# Designing a minibinder against a DUF72 domain-containing protein

The target was a DUF72 domain-containing protein from Burkholderiales, possibly just one domain of it.

Target sequence: MSIEVGTASWTDATLIKSGRFYPKGCTSAEARLRFYSSQFPMVEVDASYYAMPSAATSALWAERTPEHFTFNVKAFRLFTGHQTERKFFPPDIQPLLPQSDKRNLYYRDVPPDIIDEMWRRFFEAL

Starting binder, 66 residues: MLISIRSELGRYFLYRTFKDEGEAFRVLREFTRELHETGDMRLEVDLQLKNTKYRIIIDVRAFEED

This is the structural model for those sequences.
Amino acid sequence: MSIEVGTASWTDATLIKSGRFYPKGCTSAEARLRFYSSQFPMVEVDASYYAMPSAATSALWAERTPEHFTFNVKAFRLFTGHQTERKFFPPDIQPLLPQSDKRNLYYRDVPPDIIDEMWRRFFEAL
Amino acid sequence: MLISIRSELGRYFLYRTFKDEGEAFRVLREFTRELHETGDMRLEVDLQLKNTKYRIIIDVRAFEED
């Protein structure tokens, strides 16, 4: 059994505000990810809970990290069964969702073929 | 395509190879819906669609940060 050590996000405010982790001048997201991944073998991505990443975003993550570095990507909130505002669904998916006055939907509220498509998009983005 | 789903304690709940990507997503959809009913589980999902650089973490436990 191997143990992988990492933090929740490489841009966490606690990590940045301490002033003890990132070198001086290491202020861009790119510079921080490159430095972070030189120090840790993995990181948890929490931003994906609020918005599924694009393939362009994940490609930058892969480019900016060593080959063996691993991202633990938090599933988009819909997939957890938590309520999800209609506005956070992809724009082309929003008109396909059930007609309702309610701002929030749950996983069980979304048609199965739309769920499968959203899983497919999430995996293809990574 | 391989789906490996395990709890945060390292146990596997699903370990299966699929020839058809669409079938894999349908199985994942059903498994995930059933998971929502537990309400106290965090799962790591390793789908080997492209590579092993990414894992997906499904955390169905109640979240009180809002």

All structures and outcomes here came from computational prediction, and none was tested experimentally.

## The binder's strands and their neighbours

Trial 1 changed the starting binder's Gln48 to Arg and Thr52 to Ile. Gln48, in strand 3, had no lasting target contact, and Thr52, in strand 4, only grazed target Thr70. Predicted binding improved, and this design became the incumbent. Ile52 settled against target Trp61, Ala62 and Phe71, while Arg48 just reached target Glu67. A branched hydrocarbon probably suited that greasy patch better than a hydroxyl did, though the changes were not tested separately.

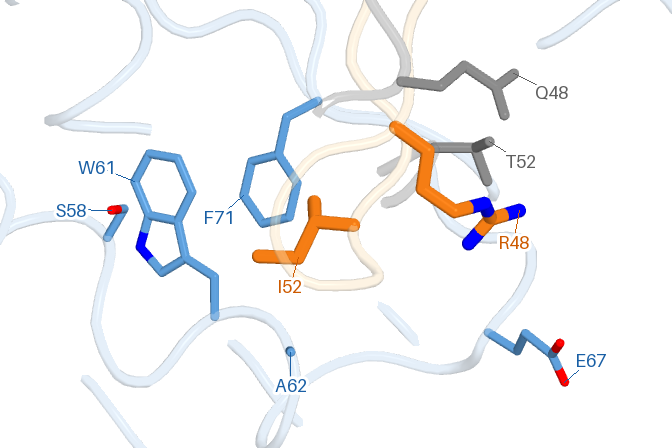
Thr52 to Ile and Gln48 to Arg near target Trp61, Ala62, Glu67 and Phe71, with the old binder laid onto the new pose, old side chains gray, new ones orange and target residues blue. Dashes in these pictures mark polar contacts in a single prediction; the discussion ignores those that don't recur across predictions.

Trial 2 changed Arg55 to Lys and Ile58 to Phe, both in strand 4. Arg55 had paired its backbone with target Phe71 and Val73 and rested on Asn72, while Ile58 had nestled among target Ala75, Thr80 and Trp119. Modelled engagement of the target waned sharply. Lys55 kept those contacts, but Phe58 traded target Thr80 for Phe79, and binder Arg29 lost its backbone hydrogen bond to target Tyr107. The ring may have nudged the binder's helix out of place.

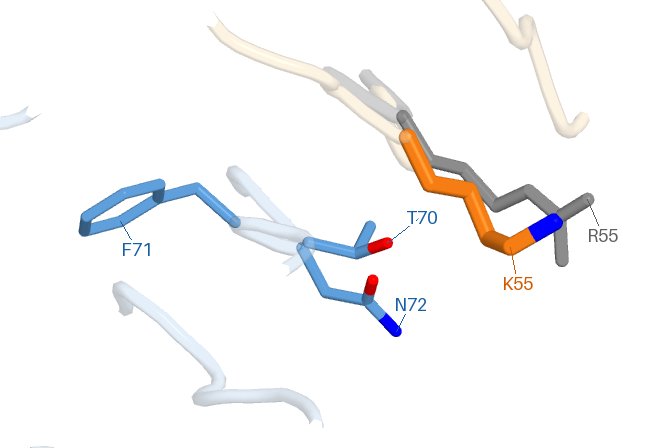
Arg55 to Lys beside target Thr70, Phe71 and Asn72.

Trial 3 changed Leu28 to Met and Lys53 to Asn. Leu28, in helix 1, had touched target Trp119 and Phe123; Lys53, in strand 4, had lain against target Thr70 and paired with the Phe71 backbone. Predicted affinity was raised, and both changes were carried forward in the new incumbent. Met28 kept the same aromatic partners, and Asn53 added hydrogen bonds to the backbone of target Glu67 and Phe69. Binder Arg48 now formed a salt bridge with target Glu67, and binder Ile3 reached target Phe123. The short amide plausibly anchored the target's loop, although Met28 may have contributed too.

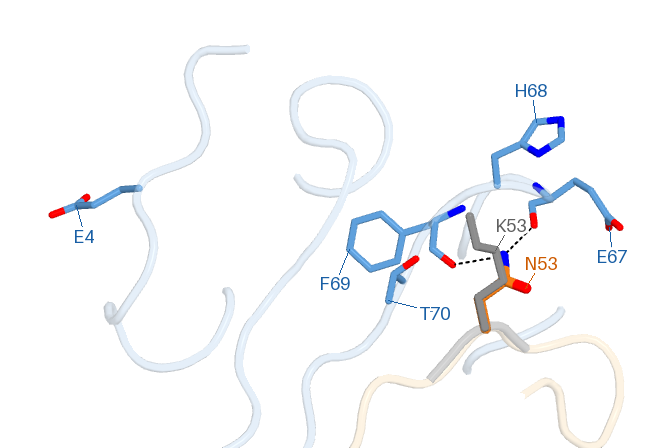
Lys53 to Asn beside target Glu67, His68, Phe69 and Thr70.

Trial 4 paired Glu21 to Leu with Ile58 to Phe. Glu21, in helix 1, had made no regular target contact, unlike Ile58 with target Ala75, Thr80 and Trp119. This variant's computed affinity was far lower than the incumbent's. Leu21 found no partner, Phe58 again exchanged target Thr80 for Phe79, and binder Met1 and Ile3 came off target Phe123. The repeated shift suggested a poor fit for the ring.

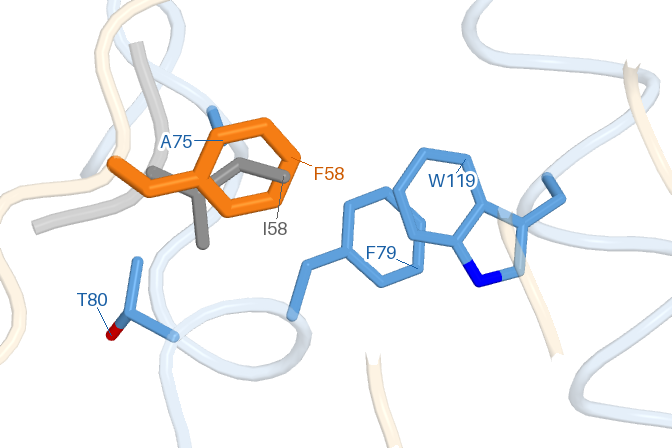
Ile58 to Phe among target Ala75, Phe79, Thr80 and Trp119.

Trial 5 changed Leu49 to Phe and Phe63 to Pro. Leu49, in strand 3, had touched target Phe123 and Leu126, and Phe63, in the binder's tail, had leaned on target Tyr49. Afterwards the binder was expected to bind much more loosely. Phe49 retained only target Leu126, and Pro63 merely brushed target Tyr49 and His82. Either loss of hydrophobic contact could have been responsible.

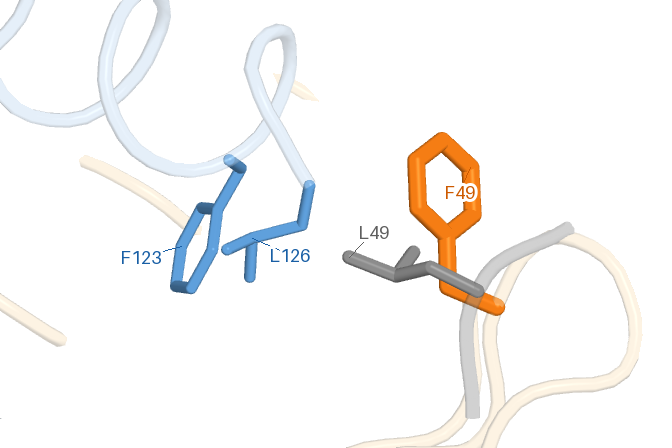
Leu49 to Phe near target Phe123 and Leu126.

## The face of the binder's helix

Trial 6 combined Thr32 to Arg with Ile58 to Phe. Thr32, in helix 1, had sat against target Phe79 and Tyr107, and Ile58 against target Ala75, Thr80 and Trp119. Predicted binding deteriorated severely. The model could not place this binder reliably, so its contacts were unknown. Crowding from enlarging both side chains was only a guess at the cause.

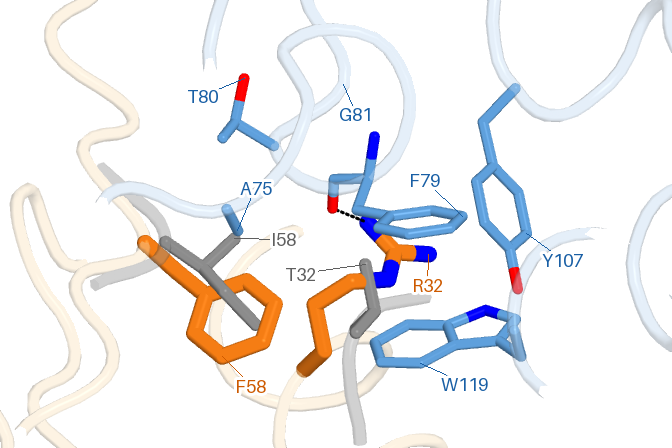
Thr32 to Arg and Ile58 to Phe with target Phe79, Thr80, Tyr107 and Trp119.

Trial 7 changed Phe25 to Val and Thr32 to Arg. Phe25, in helix 1, had covered target Trp119, Arg120 and Phe123, while Thr32 had met target Phe79 and Tyr107. Engagement fell steeply in the prediction. Val25 reached only target Phe123, Arg32 had no consistent partner, and binder His36 lost its hydrogen bond to target Phe79. The helix seemed to have loosened at both places.

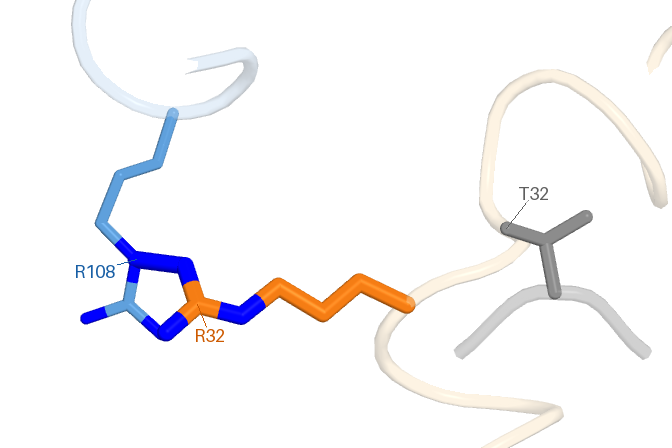
Thr32 to Arg near target Arg108, with the old binder laid onto the new pose.

Trial 8 joined Thr32 to Arg with Arg55 to Lys, altering the residue against target Phe79 and Tyr107 and the one paired with target Phe71 and Val73. Modelled affinity was greatly lowered. Lys55 preserved the pairing. Arg32 hydrogen bonded to the target's Thr80 backbone, but binder His36 lost its hold on target Phe79 and Thr80. The long arginine probably disturbed its neighbour a helical turn away.

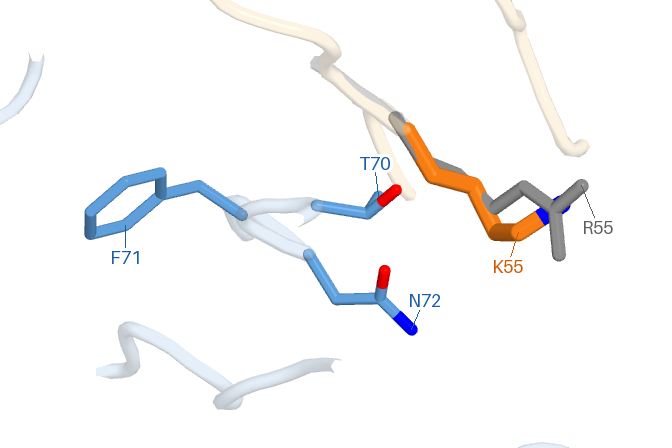
Arg55 to Lys alongside target Thr70, Phe71 and Asn72.

Trial 9 changed Thr32 to Arg and His36 to Met. Next to Thr32's site on target Phe79 and Tyr107, His36 had hydrogen bonded to the backbone of target Phe79 and Gly81 and touched Thr80 and Tyr107. The variant's predicted affinity was much lower. Arg32 now bonded to the target's Phe79 backbone, while Met36 only skimmed Thr80. Methionine lacks histidine's polar nitrogens, and the arginine apparently did not compensate.

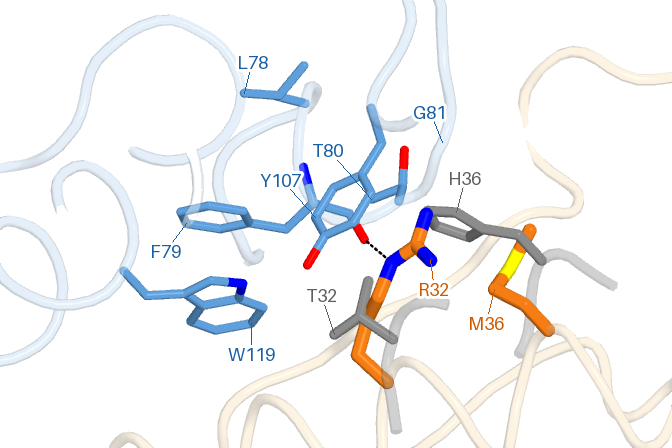
Thr32 to Arg and His36 to Met near target Phe79, Thr80, Gly81 and Tyr107.

Trial 10 changed Phe25 to Leu and Met28 to Phe. Both helix residues had touched target Trp119 and Phe123, with Phe25 also on Arg120. The resulting binder was predicted to hold far less tightly. Both replacements kept those partners, but binder Met1 and Ile3 left target Phe123, and binder Arg29 lost its bond to target Tyr107. Moving the ring along the helix may have altered how the binder was seated.

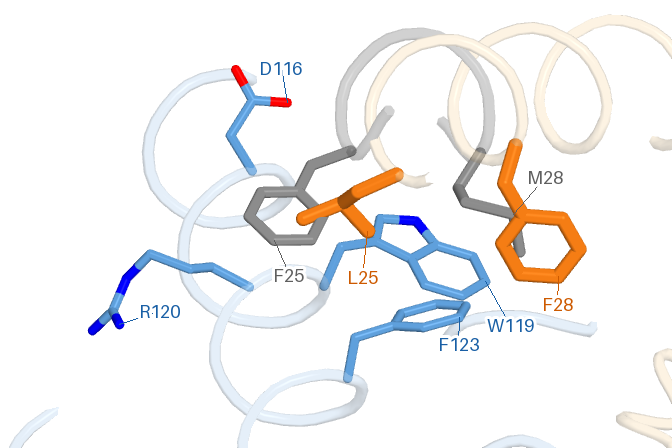
Phe25 to Leu and Met28 to Phe against target Trp119, Arg120 and Phe123.

## Around target Thr80 and Tyr107

Trial 11 changed Lys50 to Glu and Ile58 to Phe. Lys50, in a loop, had bonded to the backbone of target Glu124 and touched Leu126; Ile58 had filled the space by target Ala75, Thr80 and Trp119. Computed binding worsened greatly, and no trustworthy pose emerged. A negative charge near target Glu124 may have compounded the suspected misfit of Phe58, but no contacts could confirm that.

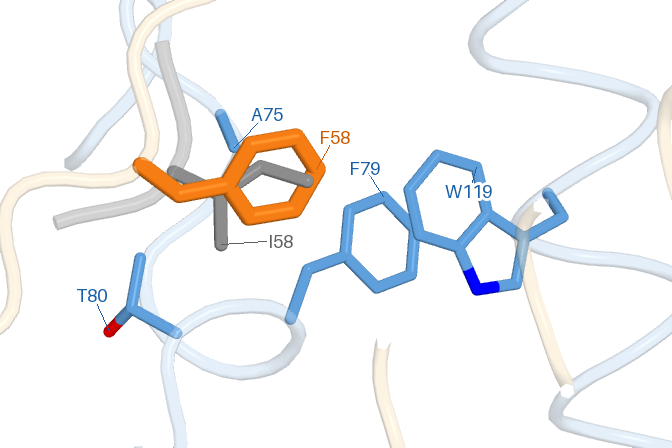
Ile58 to Phe with target Ala75, Phe79, Thr80 and Trp119.

Trial 12 changed His36 to Asp and Arg55 to Thr. His36 had gripped the target's loop from Phe79 to Gly81, and Arg55 had paired with target Phe71 and Val73. Predicted engagement weakened markedly. Thr55 maintained the pairing, whereas Asp36 left the loop and only grazed target Arg108. A short carboxylate cannot donate hydrogen bonds to backbone carbonyls, which may explain the loss.

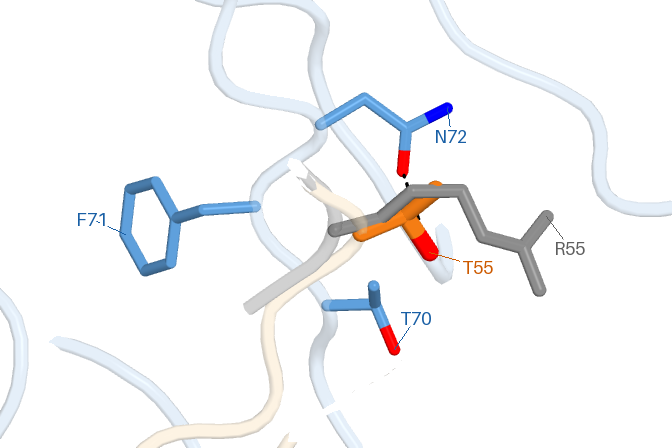
Arg55 to Thr beside target Thr70, Phe71 and Asn72.

Trial 13 changed Arg48 to Ser and Ile58 to Met. Arg48 had formed the salt bridge with target Glu67, and Ile58 had touched target Ala75, Thr80 and Trp119. Expected affinity was lowered substantially. Ser48 had no partner, and binder Asn53 lost its bonds to target Glu67 and Phe69. Met58 touched target Phe79 and Trp119 but, like Phe58, missed Thr80. This hinted that isoleucine's compact branching mattered, though the lost polar network could also account for the drop.

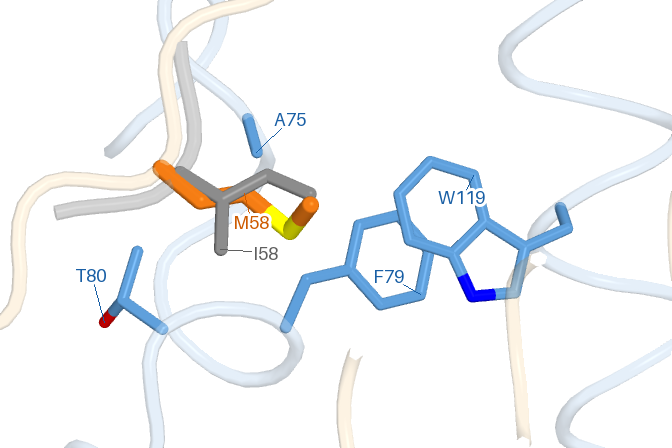
Ile58 to Met among target Ala75, Phe79, Thr80 and Trp119.

Trial 14 changed Arg29 to Met and Asp59 to Asn. Arg29, in helix 1, had a salt bridge with target Asp116, a backbone hydrogen bond with Tyr107, and contacts with Pro112 and Ile115. Asp59, in strand 4, had brushed target Thr80 and His82. Modelled affinity for this variant was far lower. Met29 touched target Ile115, Asp116 and Trp119 without either polar link, and Asn59 stayed marginal. Losing the charged anchor was the likelier cause.

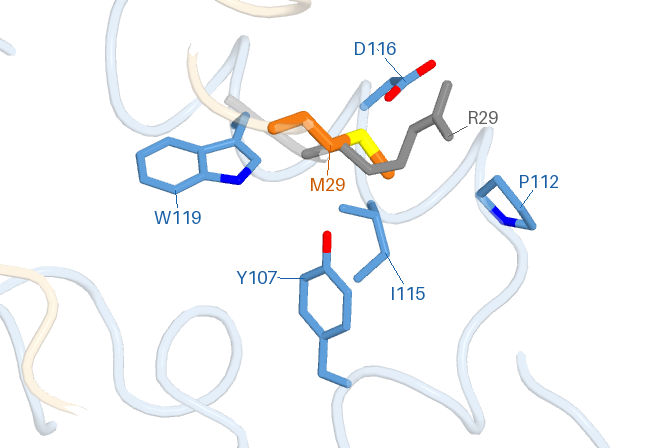
Arg29 to Met near target Tyr107, Pro112, Ile115, Asp116 and Trp119.

## The patch around target Trp61 and Phe71

Trial 15 changed Tyr54 to Val and Arg61 to Leu. Tyr54, in strand 4, had spanned target Trp61, Phe71, Val73 and Leu126, also bonding to the Leu126 backbone. Arg61, in the tail, had a backbone hydrogen bond with target His82. After these changes, much looser binding was predicted. Val54 reached only target Val73 and Leu126, and Leu61 lost contact. Valine was probably too small to fill the tyrosine's space, and it had no hydroxyl to offer.

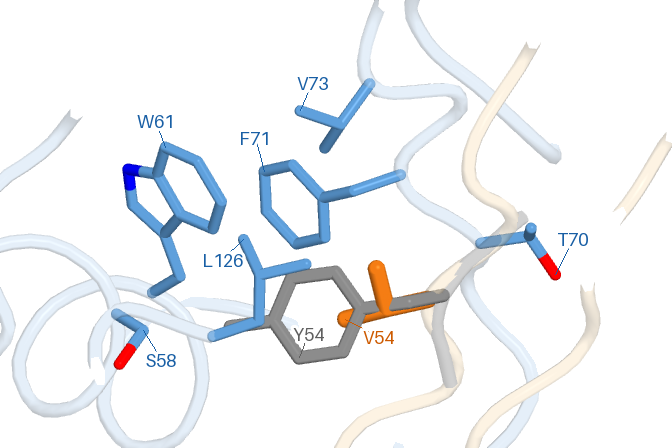
Tyr54 to Val among target Trp61, Phe71, Val73 and Leu126.

Trial 16 changed Ile52 to Met and Glu64 to Met. Ile52 had lain on target Trp61, Ala62 and Phe71, while Glu64, in the tail, had no regular partner. Predicted binding persisted about unchanged, and the incumbent stayed. Met52 touched the same residues and Met64 remained unengaged, suggesting that this patch accepted more than one hydrophobic shape.

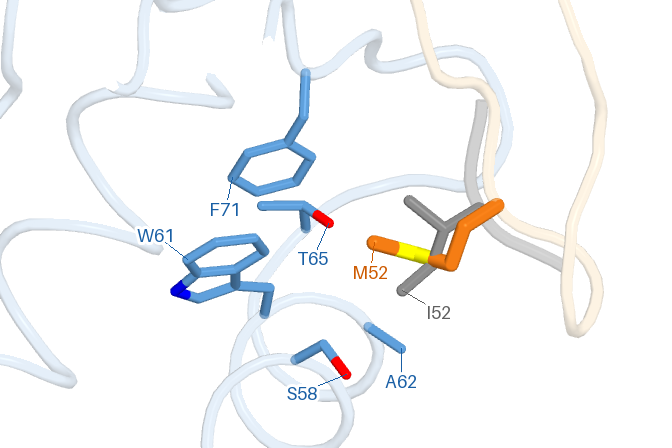
Ile52 to Met against target Trp61, Ala62 and Phe71.

## Target Trp119 and the nearby loop

Trial 17 changed Arg26 to Asn and Arg29 to Ile. In the helix, Arg26 had skimmed target Asp116, while Arg29 had formed a salt bridge with it and bonded to target Tyr107. Computed engagement waned considerably. Asn26 grazed target Arg120, and Ile29 touched only target Trp119. Binder Arg33 took over the salt bridge, but binder Met28 lost target Trp119. The helix had apparently shifted, and the substitute bridge did not rescue it.

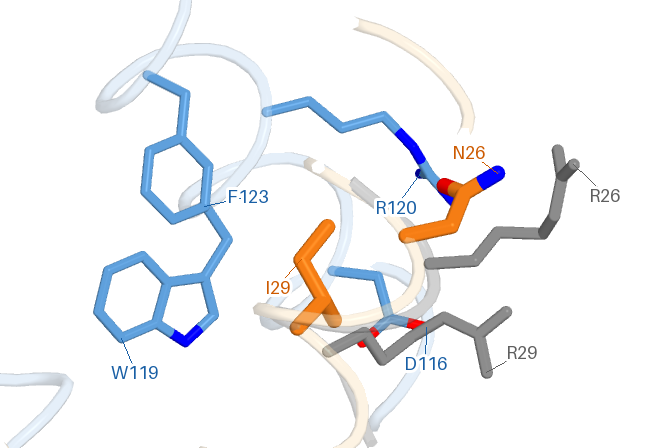
Arg29 to Ile and Arg26 to Asn near target Asp116, Trp119 and Arg120, with the old binder laid onto the new pose.

Trial 18 changed Phe25 to Val and Ile56 to Leu. Phe25 had covered target Trp119, Arg120 and Phe123; Ile56, in strand 4, had touched target Ala75, Phe122, Phe123 and Leu126. Predicted affinity dropped a long way. Val25 kept its partners this time, but Leu56 exchanged target Phe123 and Leu126 for Trp119, and binder Ile58 lost target Ala75. Altered branching may have spoiled the fit, as may the smaller surface of valine.

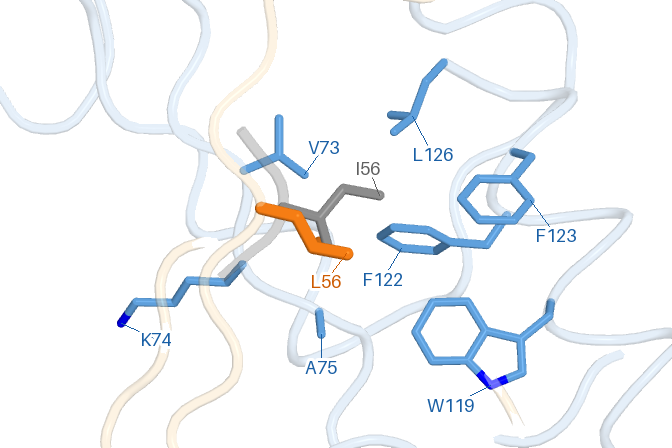
Ile56 to Leu among target Ala75, Trp119, Phe122, Phe123 and Leu126.

Trial 19 changed His36 to Tyr and Arg55 to Asn. His36 had bonded to the backbone of target Phe79 and Gly81, and Arg55 to that of target Phe71 and Val73. The variant's expected affinity was far below the incumbent's. Both new residues reproduced the old contacts, so these did not explain the result. Elsewhere, binder Asn53 lost its bonds to target Glu67 and Phe69, and binder Leu49 left target Phe123.

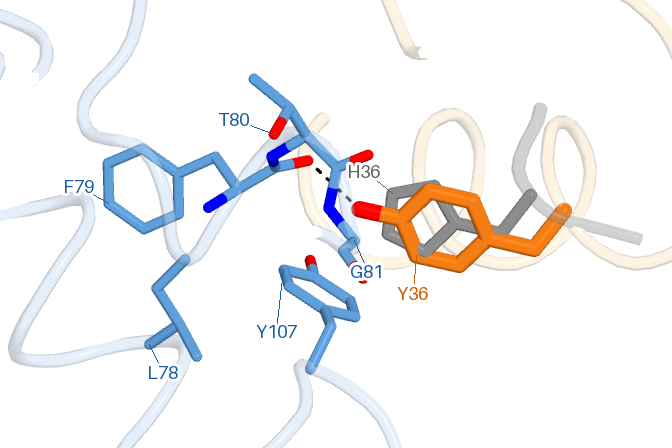
His36 to Tyr beside target Phe79, Thr80, Gly81 and Tyr107.

## The whole interface

The best design came from trial 3 and carried Leu28 to Met, Gln48 to Arg, Thr52 to Ile and Lys53 to Asn. It was predicted to bind far better than the start, with a confidently modelled interface.

Final binder: MLISIRSELGRYFLYRTFKDEGEAFRVMREFTRELHETGDMRLEVDLRLKNINYRIIIDVRAFEED

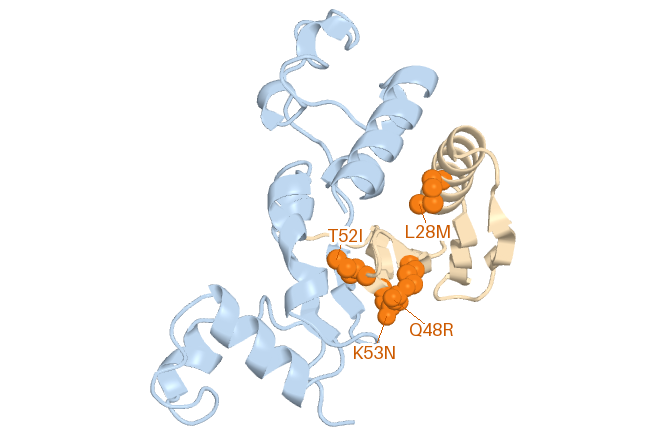
The final complex, with the target pale blue, the binder pale orange and side chains that differ from the start as orange spheres.

Because changes always came in pairs, preferences at single positions remained inferences. The predictions favored a binder strand paired with the target's backbone at Phe71, Val73 and Ala75, with well-fitted hydrophobic side chains. That meant Ile or Met at binder position 52 for target Trp61 and Ala62, a large aromatic at Tyr54, and the branched Ile56 and Ile58 towards target Phe122 and Trp119. Binder Phe25 and Met28 covered target Trp119 and Phe123, with Leu47 and Leu49 also on Phe123.

Around that core, the predictions favored specific polar partners: binder Arg29 for target Asp116, Arg48 for target Glu67, Asn53 for the backbone of that same loop, and His36 for the backbone of target Phe79 and Gly81, with a small Thr32 beside it.

They disfavored designs with Phe or Met at binder position 58, Arg at 32, smaller residues at 25 or 54, or hydrophobic replacements for Arg29. Designs replacing binder His36 or Arg55 also fared poorly in the predictions, even when the local contacts survived, so keeping the same partners was no guarantee of an equally good fit.